# Design review of an antibody Fv against a bacterial calcium-binding protein

Target, a bacterial calcium-binding protein: MQAVLVDVEPDDEIAAFETWSEHLKKVLSFPFNAKVAEFQETGPLRTDEQVTLEGITSVEDLYGILVKVKHERRGYDFPLCDLEATDSKSPNYGFLRNYVVWFANR

Starting Fv, with heavy (HC) and light (LC) chains each numbered sequentially: VH: EVQLQQSGAELVRAGSSVKMSCKASGYTSTRLYINWVKQRPGQGLEWIGYIDLQRGRTKYNEKFKGKTTLTVDKSSSTAYMQLRSLTSEDSAVYFCARQMPPVHFGGLDYWGQGTTLTVSS VL: DIQMTQTTSSLSASLGDRVTISCRASQDIDDKLNWYQQKPDGTVSLLIYYSDRLYSGVPSRFSGSGSGTDYSLTISNLEQEDIATYFCQQSESYPVTFGGGTKLEIK

Folding the sequences together gives this model.
Amino acid sequence: MQAVLVDVEPDDEIAAFETWSEHLKKVLSFPFNAKVAEFQETGPLRTDEQVTLEGITSVEDLYGILVKVKHERRGYDFPLCDLEATDSKSPNYGFLRNYVVWFANR
Amino acid sequence: EVQLQQSGAELVRAGSSVKMSCKASGYTSTRLYINWVKQRPGQGLEWIGYIDLQRGRTKYNEKFKGKTTLTVDKSSSTAYMQLRSLTSEDSAVYFCARQMPPVHFGGLDYWGQGTTLTVSS
Amino acid sequence: DIQMTQTTSSLSASLGDRVTISCRASQDIDDKLNWYQQKPDGTVSLLIYYSDRLYSGVPSRFSGSGSGTDYSLTISNLEQEDIATYFCQQSESYPVTFGGGTKLEIK
Repeated sequence: MQAVLVDVEPDDEIAAFETWSEHLKKVLSFPFNAKVAEFQETGPLRTDEQVTLEGITSVEDLYGILVKVKHERRGYDFPLCDLEATDSKSPNYGFLRNYVVWFANR
Repeated sequence: EVQLQQSGAELVRAGSSVKMSCKASGYTSTRLYINWVKQRPGQGLEWIGYIDLQRGRTKYNEKFKGKTTLTVDKSSSTAYMQLRSLTSEDSAVYFCARQMPPVHFGGLDYWGQGTTLTVSS
Repeated sequence: DIQMTQTTSSLSASLGDRVTISCRASQDIDDKLNWYQQKPDGTVSLLIYYSDRLYSGVPSRFSGSGSGTDYSLTISNLEQEDIATYFCQQSESYPVTFGGGTKLEIK
């Protein structure tokens, strides 16, 4: 986590999200399966729903990294910080978990 | 239930400034964008920009940069929009509206009642 | 900027009719299309989000469809309370943009 943000000012969240996005594009292997791990106030996806992550799409101010997810034949852009990989033995699990932990404590 | 209460109608002289408010209540998410939308009489809707209530970060439609300043008072959950150097083109109804979380799934799901601004010469 | 076009600026229909309001984007917006209703008193409400998702509390006689650049709002079994102006809006890219609106009147 600290190594990912070596040259980023601590209070520059946009630069941090972009740096995380560049890192995760290199280390995550798409596609992979995940579930919605956080409460969803609205929208078609709810906690514990299974999705397939297909790739990083963009960065947003409050939601951070967005990813393309597929659920029941439909694609959505969705906050990566609300997702957990389902295969805990995959390298994807740890890389995603590191981002999610950093996002929660930012 | 989410509610957005906007300040009352304004009648102001050209060349002056005005600041209107939008008080948010009844929400459960901390990830909340307040958007501002302009509607001139007989015309459609123009997006001005948003401000997040948590961090005060803004995004502006380029057309409204220099005209508008968005701010927030976190302690009262109130967003503000200031319009400067007013002209007759600024006469409109201004809405605030909540951006539906998560942002990529939705639009503006709760709207304030609108604040009517009339700019006199 | 993505331009949103509603070519029909007004239409008249009878109670009980099925009406369809069209919206076209200047480029693919990946189903990120919302529909709003503005009542004569100025009140604005979200009807449909993400092209075809009905917002909570909206009557089931409203539905959305479309993909790519072409989208539609359908109102079945038209009621008096449906007198309003209907706007589409894209959320694919900033600045988010609205269609010019379609005013619906009951004959």

Every structure and effect described here was computed by a model that predicts and assesses interfaces, and none was measured.

1. HC R31→M was computed to be strongly unfavorable. In CDR-H1, the arginine had rested against target L62 and Y63 and formed a salt bridge with target D82. Methionine offered a long side chain without the charge, so losing that bridge was a plausible cause, although the candidate could not be placed reliably on the target. The starting Fv remained the parent sequence.

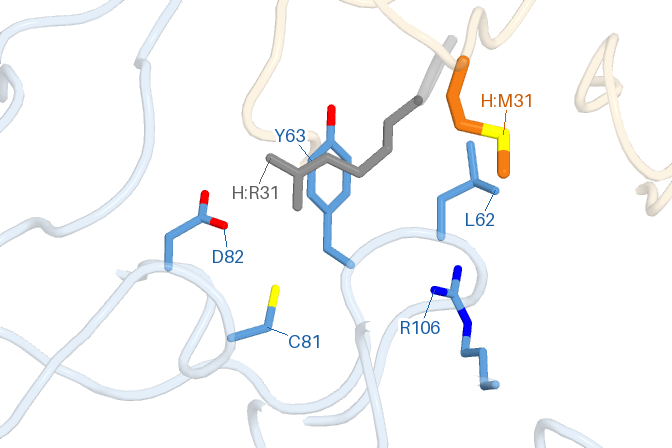
HC R31→M laid onto the parent's pose near target L62, Y63 and D82, with the old side chain in gray, the new one in orange and target residues in blue. In every panel, a dashed line is a polar contact in that particular model; only those that persist from model to model count as bonds in the text.

2. With HC V103→F and LC R53→H, predicted affinity increased. In CDR-H3, the valine had made no lasting contact, whereas the larger phenylalanine reached target G43 and P44, a glycine-proline stretch well suited to a flat ring. In CDR-L2, histidine kept the hydrogen bond to target Y76, added packing against target P44 and Y76, and removed a positive charge from beside target R74. Either change could have supplied the benefit, and both entered the parent sequence.

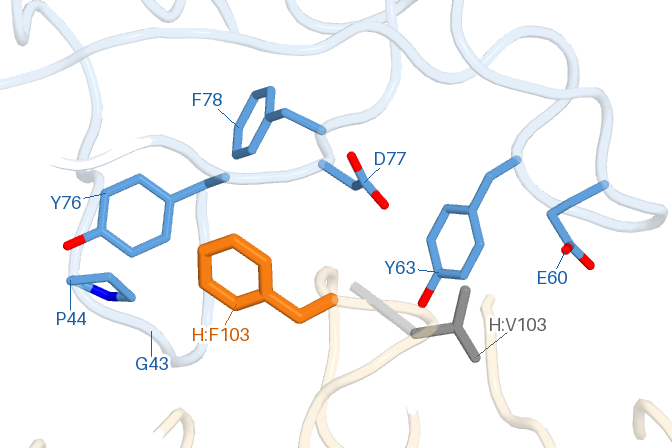
HC V103→F with target G43, P44, Y76 and F78.

3. The candidate carrying HC F103→W and LC H53→W was predicted to bind worse and was dropped. HC W103 still covered target G43 and P44 and also reached target Y76. LC W53 retained target P44 but lost both its packing and its hydrogen bond with target Y76. That loss may have been responsible, or two bulky indoles may have been too much for one patch.

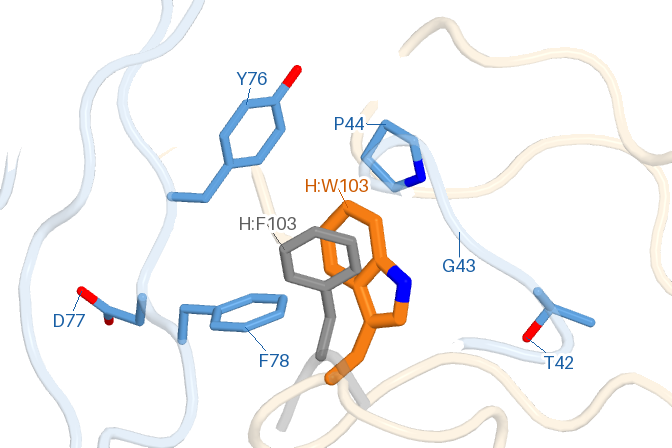
HC F103→W with target G43, P44 and Y76.

4. Pairing HC R57→L with LC Y49→V was expected to hurt, so neither was kept. The CDR-H2 arginine had lain against target D61, while leucine only grazed target E13. LC Y49, though a framework residue, had packed against target G43 and P44, which the shorter valine no longer reached. The backbone hydrogen bond from HC P101 to target T42 also disappeared. New contacts, including a salt bridge between HC K59 and target D61, apparently did not compensate.

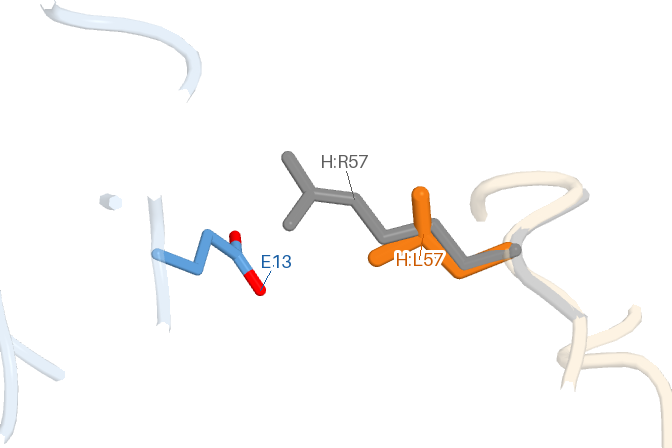
HC R57→L near target E13, with the parent laid onto the candidate's pose.

5. HC T28→H with HC D109→Q decreased predicted affinity, and the parent sequence stood. Before and after substitution, the CDR-H1 position only brushed target E41 and the CDR-H3 position only brushed target T42, so direct contacts explained little. Elsewhere, HC P101 lost its backbone hydrogen bond to target T42 and met target Y63, suggesting a shift in CDR-H3.

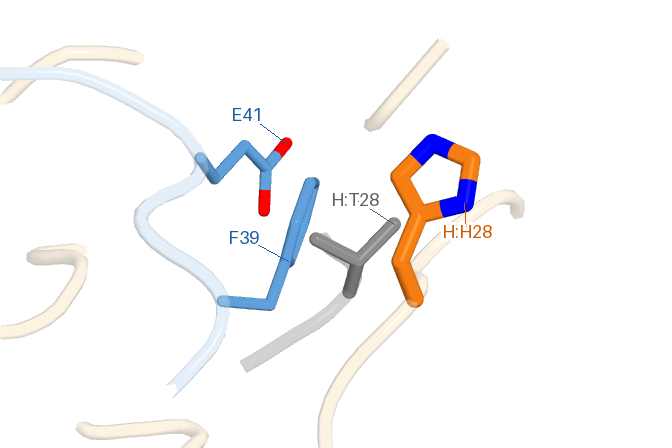
HC T28→H with target F39 and E41.

6. LC D31→S and LC Y55→M together left predicted affinity about the same and were not adopted. Serine gave up a CDR-L1 salt bridge to target R74, and methionine lost a marginal CDR-L2 contact with target T42. HC T28 meanwhile gained a hydrogen bond to target E41. The bridge seemed dispensable in this setting, perhaps because LC D52 could also pair with target R74.

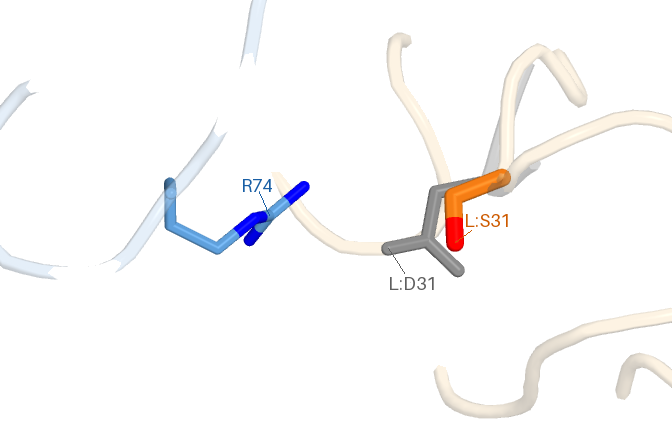
LC D31→S with target R74.

7. The combination of HC L32→P and LC Y50→N was computed to be unfavorable and was set aside. In CDR-L2, LC Y50 had packed against target Y76 and made a backbone hydrogen bond to target R74; asparagine kept only a faint contact with that target tyrosine. Proline lost a slight contact with target L62 and may also have constrained the CDR-H1 backbone. The missing aromatic ring was the more visible cost, but the two effects could not be separated.

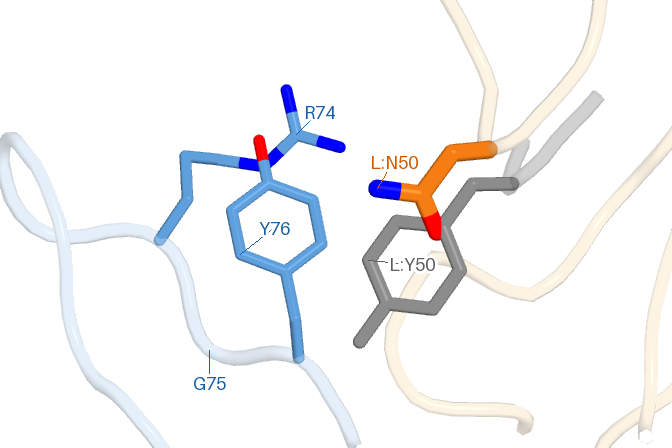
LC Y50→N with target R74, G75 and Y76.

8. HC Y33→R with HC D52→G was computed to be roughly neutral, leaving the parent sequence unchanged. The CDR-H1 tyrosine's packing against target L62 and Y63 gave way to glancing contacts with target E60, D61 and L62, and glycine removed a CDR-H2 contact with target L62. HC P102 gained packing against target Y63. Adding a positive charge and removing a negative one near this acidic loop may have offset the losses.

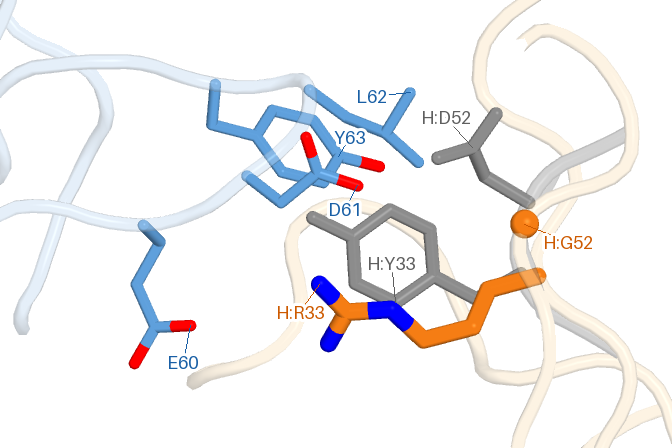
HC Y33→R and HC D52→G with target E60, D61, L62 and Y63.

9. After HC Q54→K and LC D30→Y, predicted affinity decreased, and both were discarded. The CDR-H2 glutamine had leaned on target L62, and the CDR-L1 aspartate had formed a salt bridge with target K68. Neither replacement engaged the target consistently, so either loss could have accounted for the result.

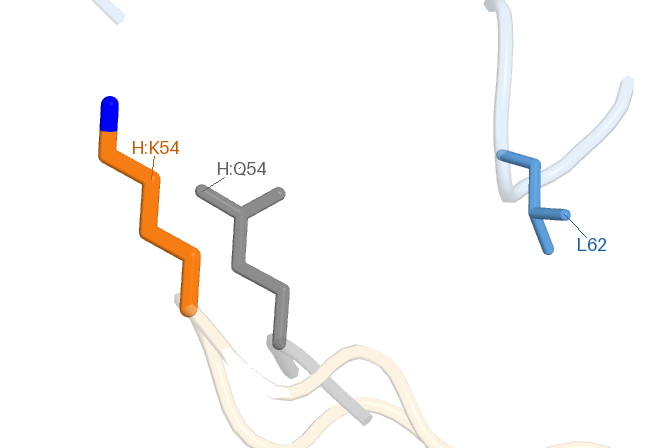
HC Q54→K with target L62.

10. HC D109→K alone was expected to hurt greatly and was not retained. The aspartate had scarcely met target T42, and no dependable model of the new complex emerged, so contacts did not explain the effect. An aspartate at the base of CDR-H3 often helps set the loop's shape. Such a role would fit both the decline with neutral glutamine in candidate 5 and the larger one on charge reversal.

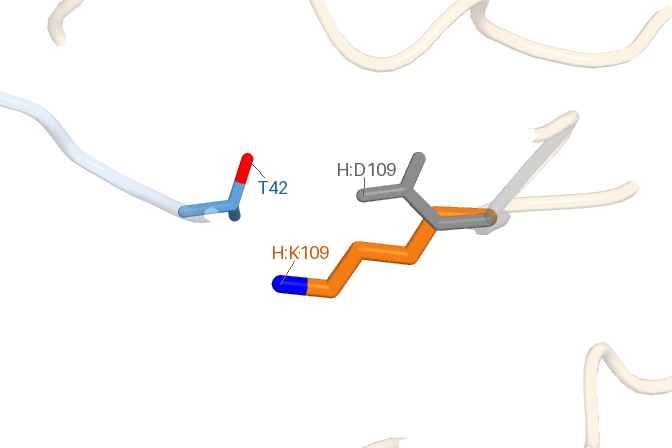
HC D109→K laid onto the parent's pose near target T42.

11. HC L32→H was computed to be favorable and joined the parent sequence. This CDR-H1 position stayed peripheral, with leucine skimming target L62 and histidine skimming target L62 and Y63. The gains were hydrogen bonds elsewhere: HC Q54 to target R106, HC R57 to the backbone of target D61, and a bond between the backbones of HC P101 and target T42. HC P102 lost contact with target F78. As the only substitution, histidine earned the credit, probably by helping the neighboring loops settle.

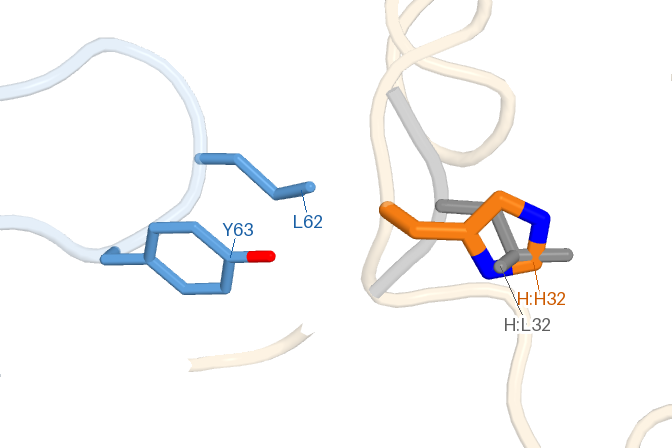
HC L32→H with target L62 and Y63.

12. HC M100→I produced a candidate predicted to bind worse, so methionine stayed. It had packed against target T42 from CDR-H3, whereas isoleucine made only light contact with target T42 and Y63. The adjacent HC P101 also lost its backbone-to-backbone hydrogen bond with target T42. Although both side chains are hydrophobic, isoleucine branches close to the backbone and may have fitted less well than flexible methionine.

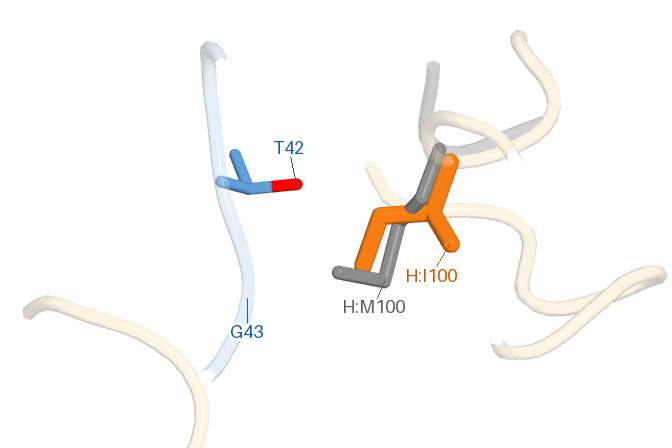
HC M100→I with target T42 and G43.

13. HC D52→G combined with LC D52→L lowered predicted affinity and was not carried forward. In CDR-L2, leucine still touched target R74 but could not replace the salt bridge, though LC S51 gained a hydrogen bond there. In CDR-H2, glycine lost target L62, HC Q54 lost target L62 and R106, and HC R57 lost target I14. The same glycine had been tolerated in candidate 8, which cast some suspicion on LC L52, but that candidate had a different parent and partner substitution.

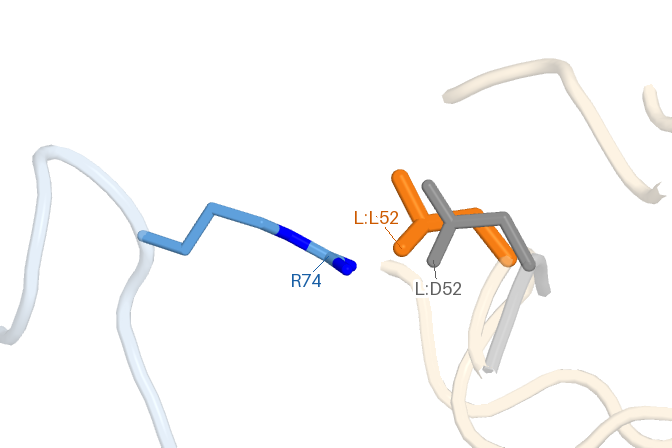
LC D52→L with target R74.

14. HC F103→I and LC Y50→E were jointly expected to hurt, and neither was taken up. Phenylalanine had spanned target G43, P44 and Y76, of which isoleucine held only P44. Glutamate gained a salt bridge to target R74 and still met target Y76, but lacked the tyrosine's packing against target R74 and its hydrogen bond to the target G75 backbone. The backbone pairing of HC P101 with target T42 was also lost. A new charge pair seemingly could not make up for the two rings.

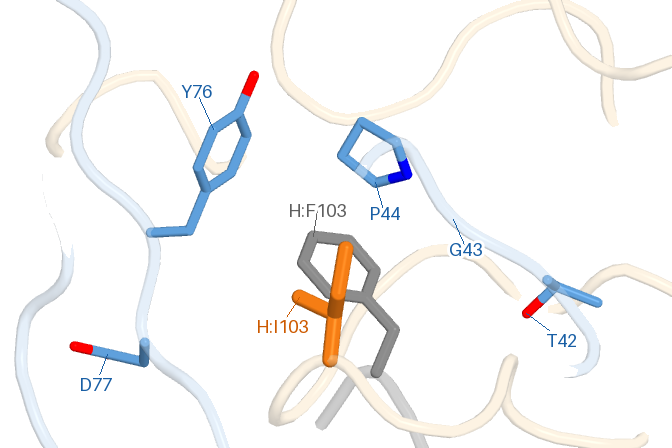
HC F103→I with target G43, P44 and Y76.

15. The candidate with HC R57→Y and HC F105→H was predicted to bind better and became the parent sequence. Tyrosine exchanged the arginine's salt bridge to target E13 for a hydrogen bond, and packed against target D61 and L62 where arginine had covered target E13, I14 and D61. In CDR-H3, histidine preserved the packing against target D77 and added a hydrogen bond that phenylalanine's ring could not make. Hydrogen bonds from HC R57 to the target D61 backbone and from HC Q54 to target R106 were given up. Rings able to donate hydrogen bonds appeared to suit these acidic sites, though neither was tested alone.

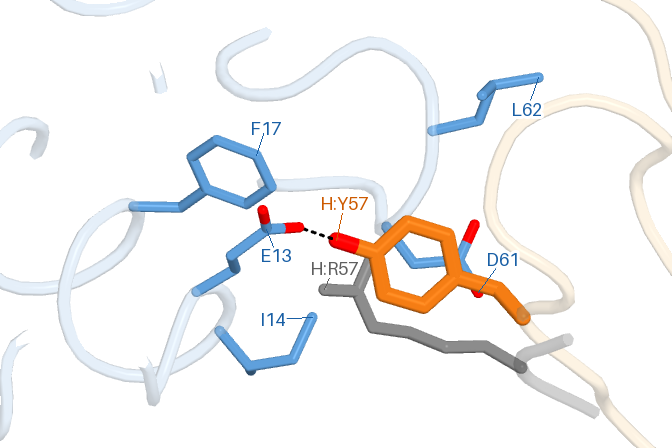
HC R57→Y with target E13, I14, D61 and L62.

16. With HC F103→V and LC H53→Y, predicted affinity decreased sharply, and the parent sequence was kept. The restored valine left target G43, P44 and Y76 for target F78. LC Y53 kept a hydrogen bond to target Y76 but moved its packing to target P44. HC P101 lost its contact with target E41 and its backbone pairing with target T42. This again suggested a preference for phenylalanine at HC 103, with the LC substitution possibly sharing the cost.

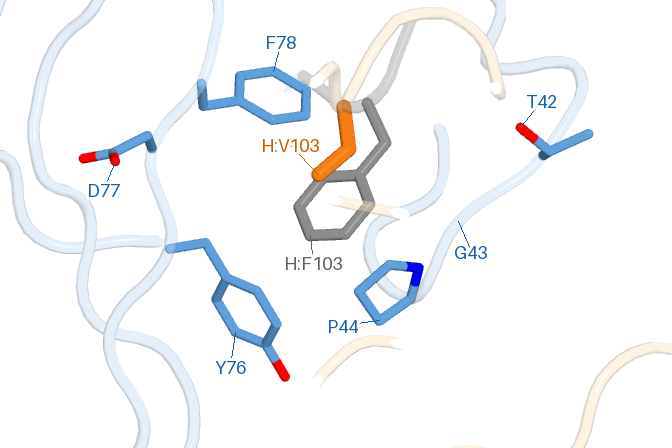
HC F103→V with target G43, P44, Y76 and F78.

17. HC Y57→D with HC P101→L was computed to be highly unfavorable and was dropped. Aspartate lost the tyrosine's contacts with target E13 and L62 and placed a negative charge beside target D61, while HC Y50 lost its hydrogen bond to that residue. In CDR-H3, leucine kept a backbone hydrogen bond to target T42 but lost the backbone-to-backbone one, and packed against target Y63 in place of target E41 and T42. Charge repulsion and a less rigid loop may both have contributed.

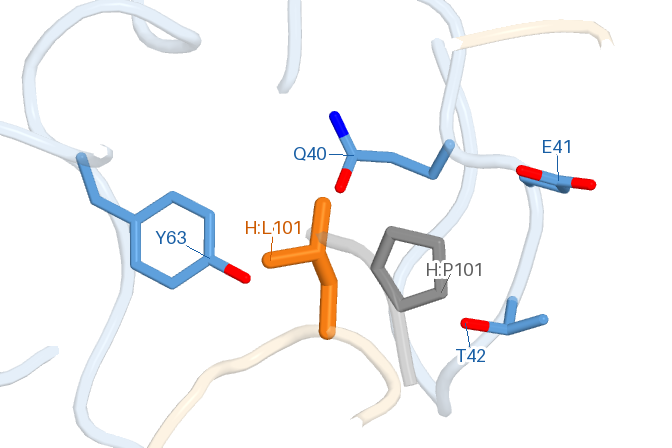
HC P101→L with target E41, T42 and Y63.

18. HC Y33→L decreased predicted affinity and was not adopted. Tyrosine had hydrogen-bonded to target D61 and the target L62 backbone while packing against target L62 and Y63. Leucine kept only the L62 packing, and HC Y50, Q54 and Y57 each lost a contact with the same target loop. Since arginine had been tolerated alongside HC D52→G in candidate 8, the position seemed to favor a long side chain with a polar tip.

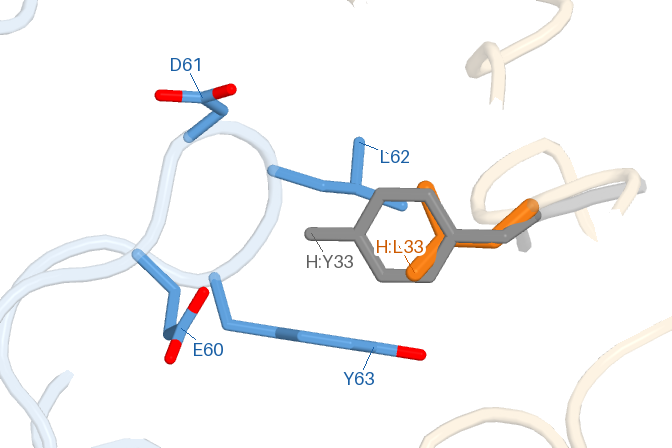
HC Y33→L with target D61, L62 and Y63.

Candidate 15 was the best overall and was predicted to bind far better than the starting Fv. It carried HC L32→H, HC R57→Y, HC V103→F, HC F105→H and LC R53→H, and its interface was modelled with confidence.

Final Fv: VH: EVQLQQSGAELVRAGSSVKMSCKASGYTSTRHYINWVKQRPGQGLEWIGYIDLQRGYTKYNEKFKGKTTLTVDKSSSTAYMQLRSLTSEDSAVYFCARQMPPFHHGGLDYWGQGTTLTVSS VL: DIQMTQTTSSLSASLGDRVTISCRASQDIDDKLNWYQQKPDGTVSLLIYYSDHLYSGVPSRFSGSGSGTDYSLTISNLEQEDIATYFCQQSESYPVTFGGGTKLEIK

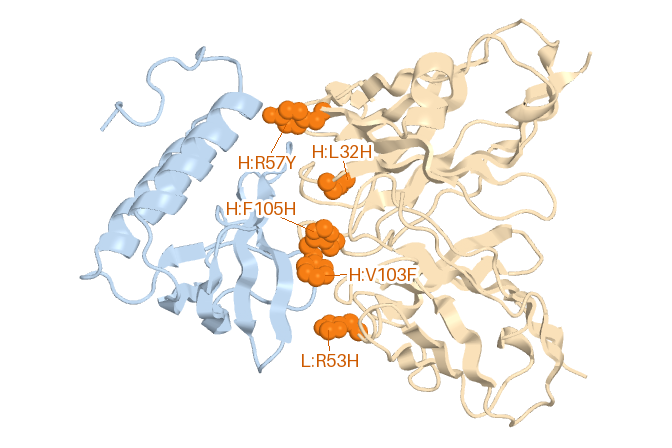
The whole final complex, with the target in pale blue, the Fv in pale orange and side chains that differ from the start as orange spheres.

Around target G43, P44 and Y76, the predictions favored aromatic cover: phenylalanine at HC 103, tyrosines at LC 49 and LC 50, and a hydrogen-bonding histidine at LC 53. Both smaller replacements and a pair of tryptophans fared worse, though all of that evidence came from double substitutions. At target T42, they favored flexible HC M100 beside HC P101, whose backbone hydrogen bonding was diminished in several unfavorable candidates.

Along the target's E60 to Y63 loop and at target E13 and D77, the preferred side chains both packed and donated hydrogen bonds, as HC Y33, Y57 and H105 did. The predictions also favored keeping complementary charges, most clearly HC R31 at target D82, and less certainly LC D30 at target K68 and LC D52 at target R74. HC H32 and HC D109 mattered despite having little direct contact. The changes to avoid, on these predictions, were removing the charge at HC 31, reversing it at HC 109, placing leucine at HC 33 or isoleucine at HC 100, and probably bringing an acidic side chain next to target D61.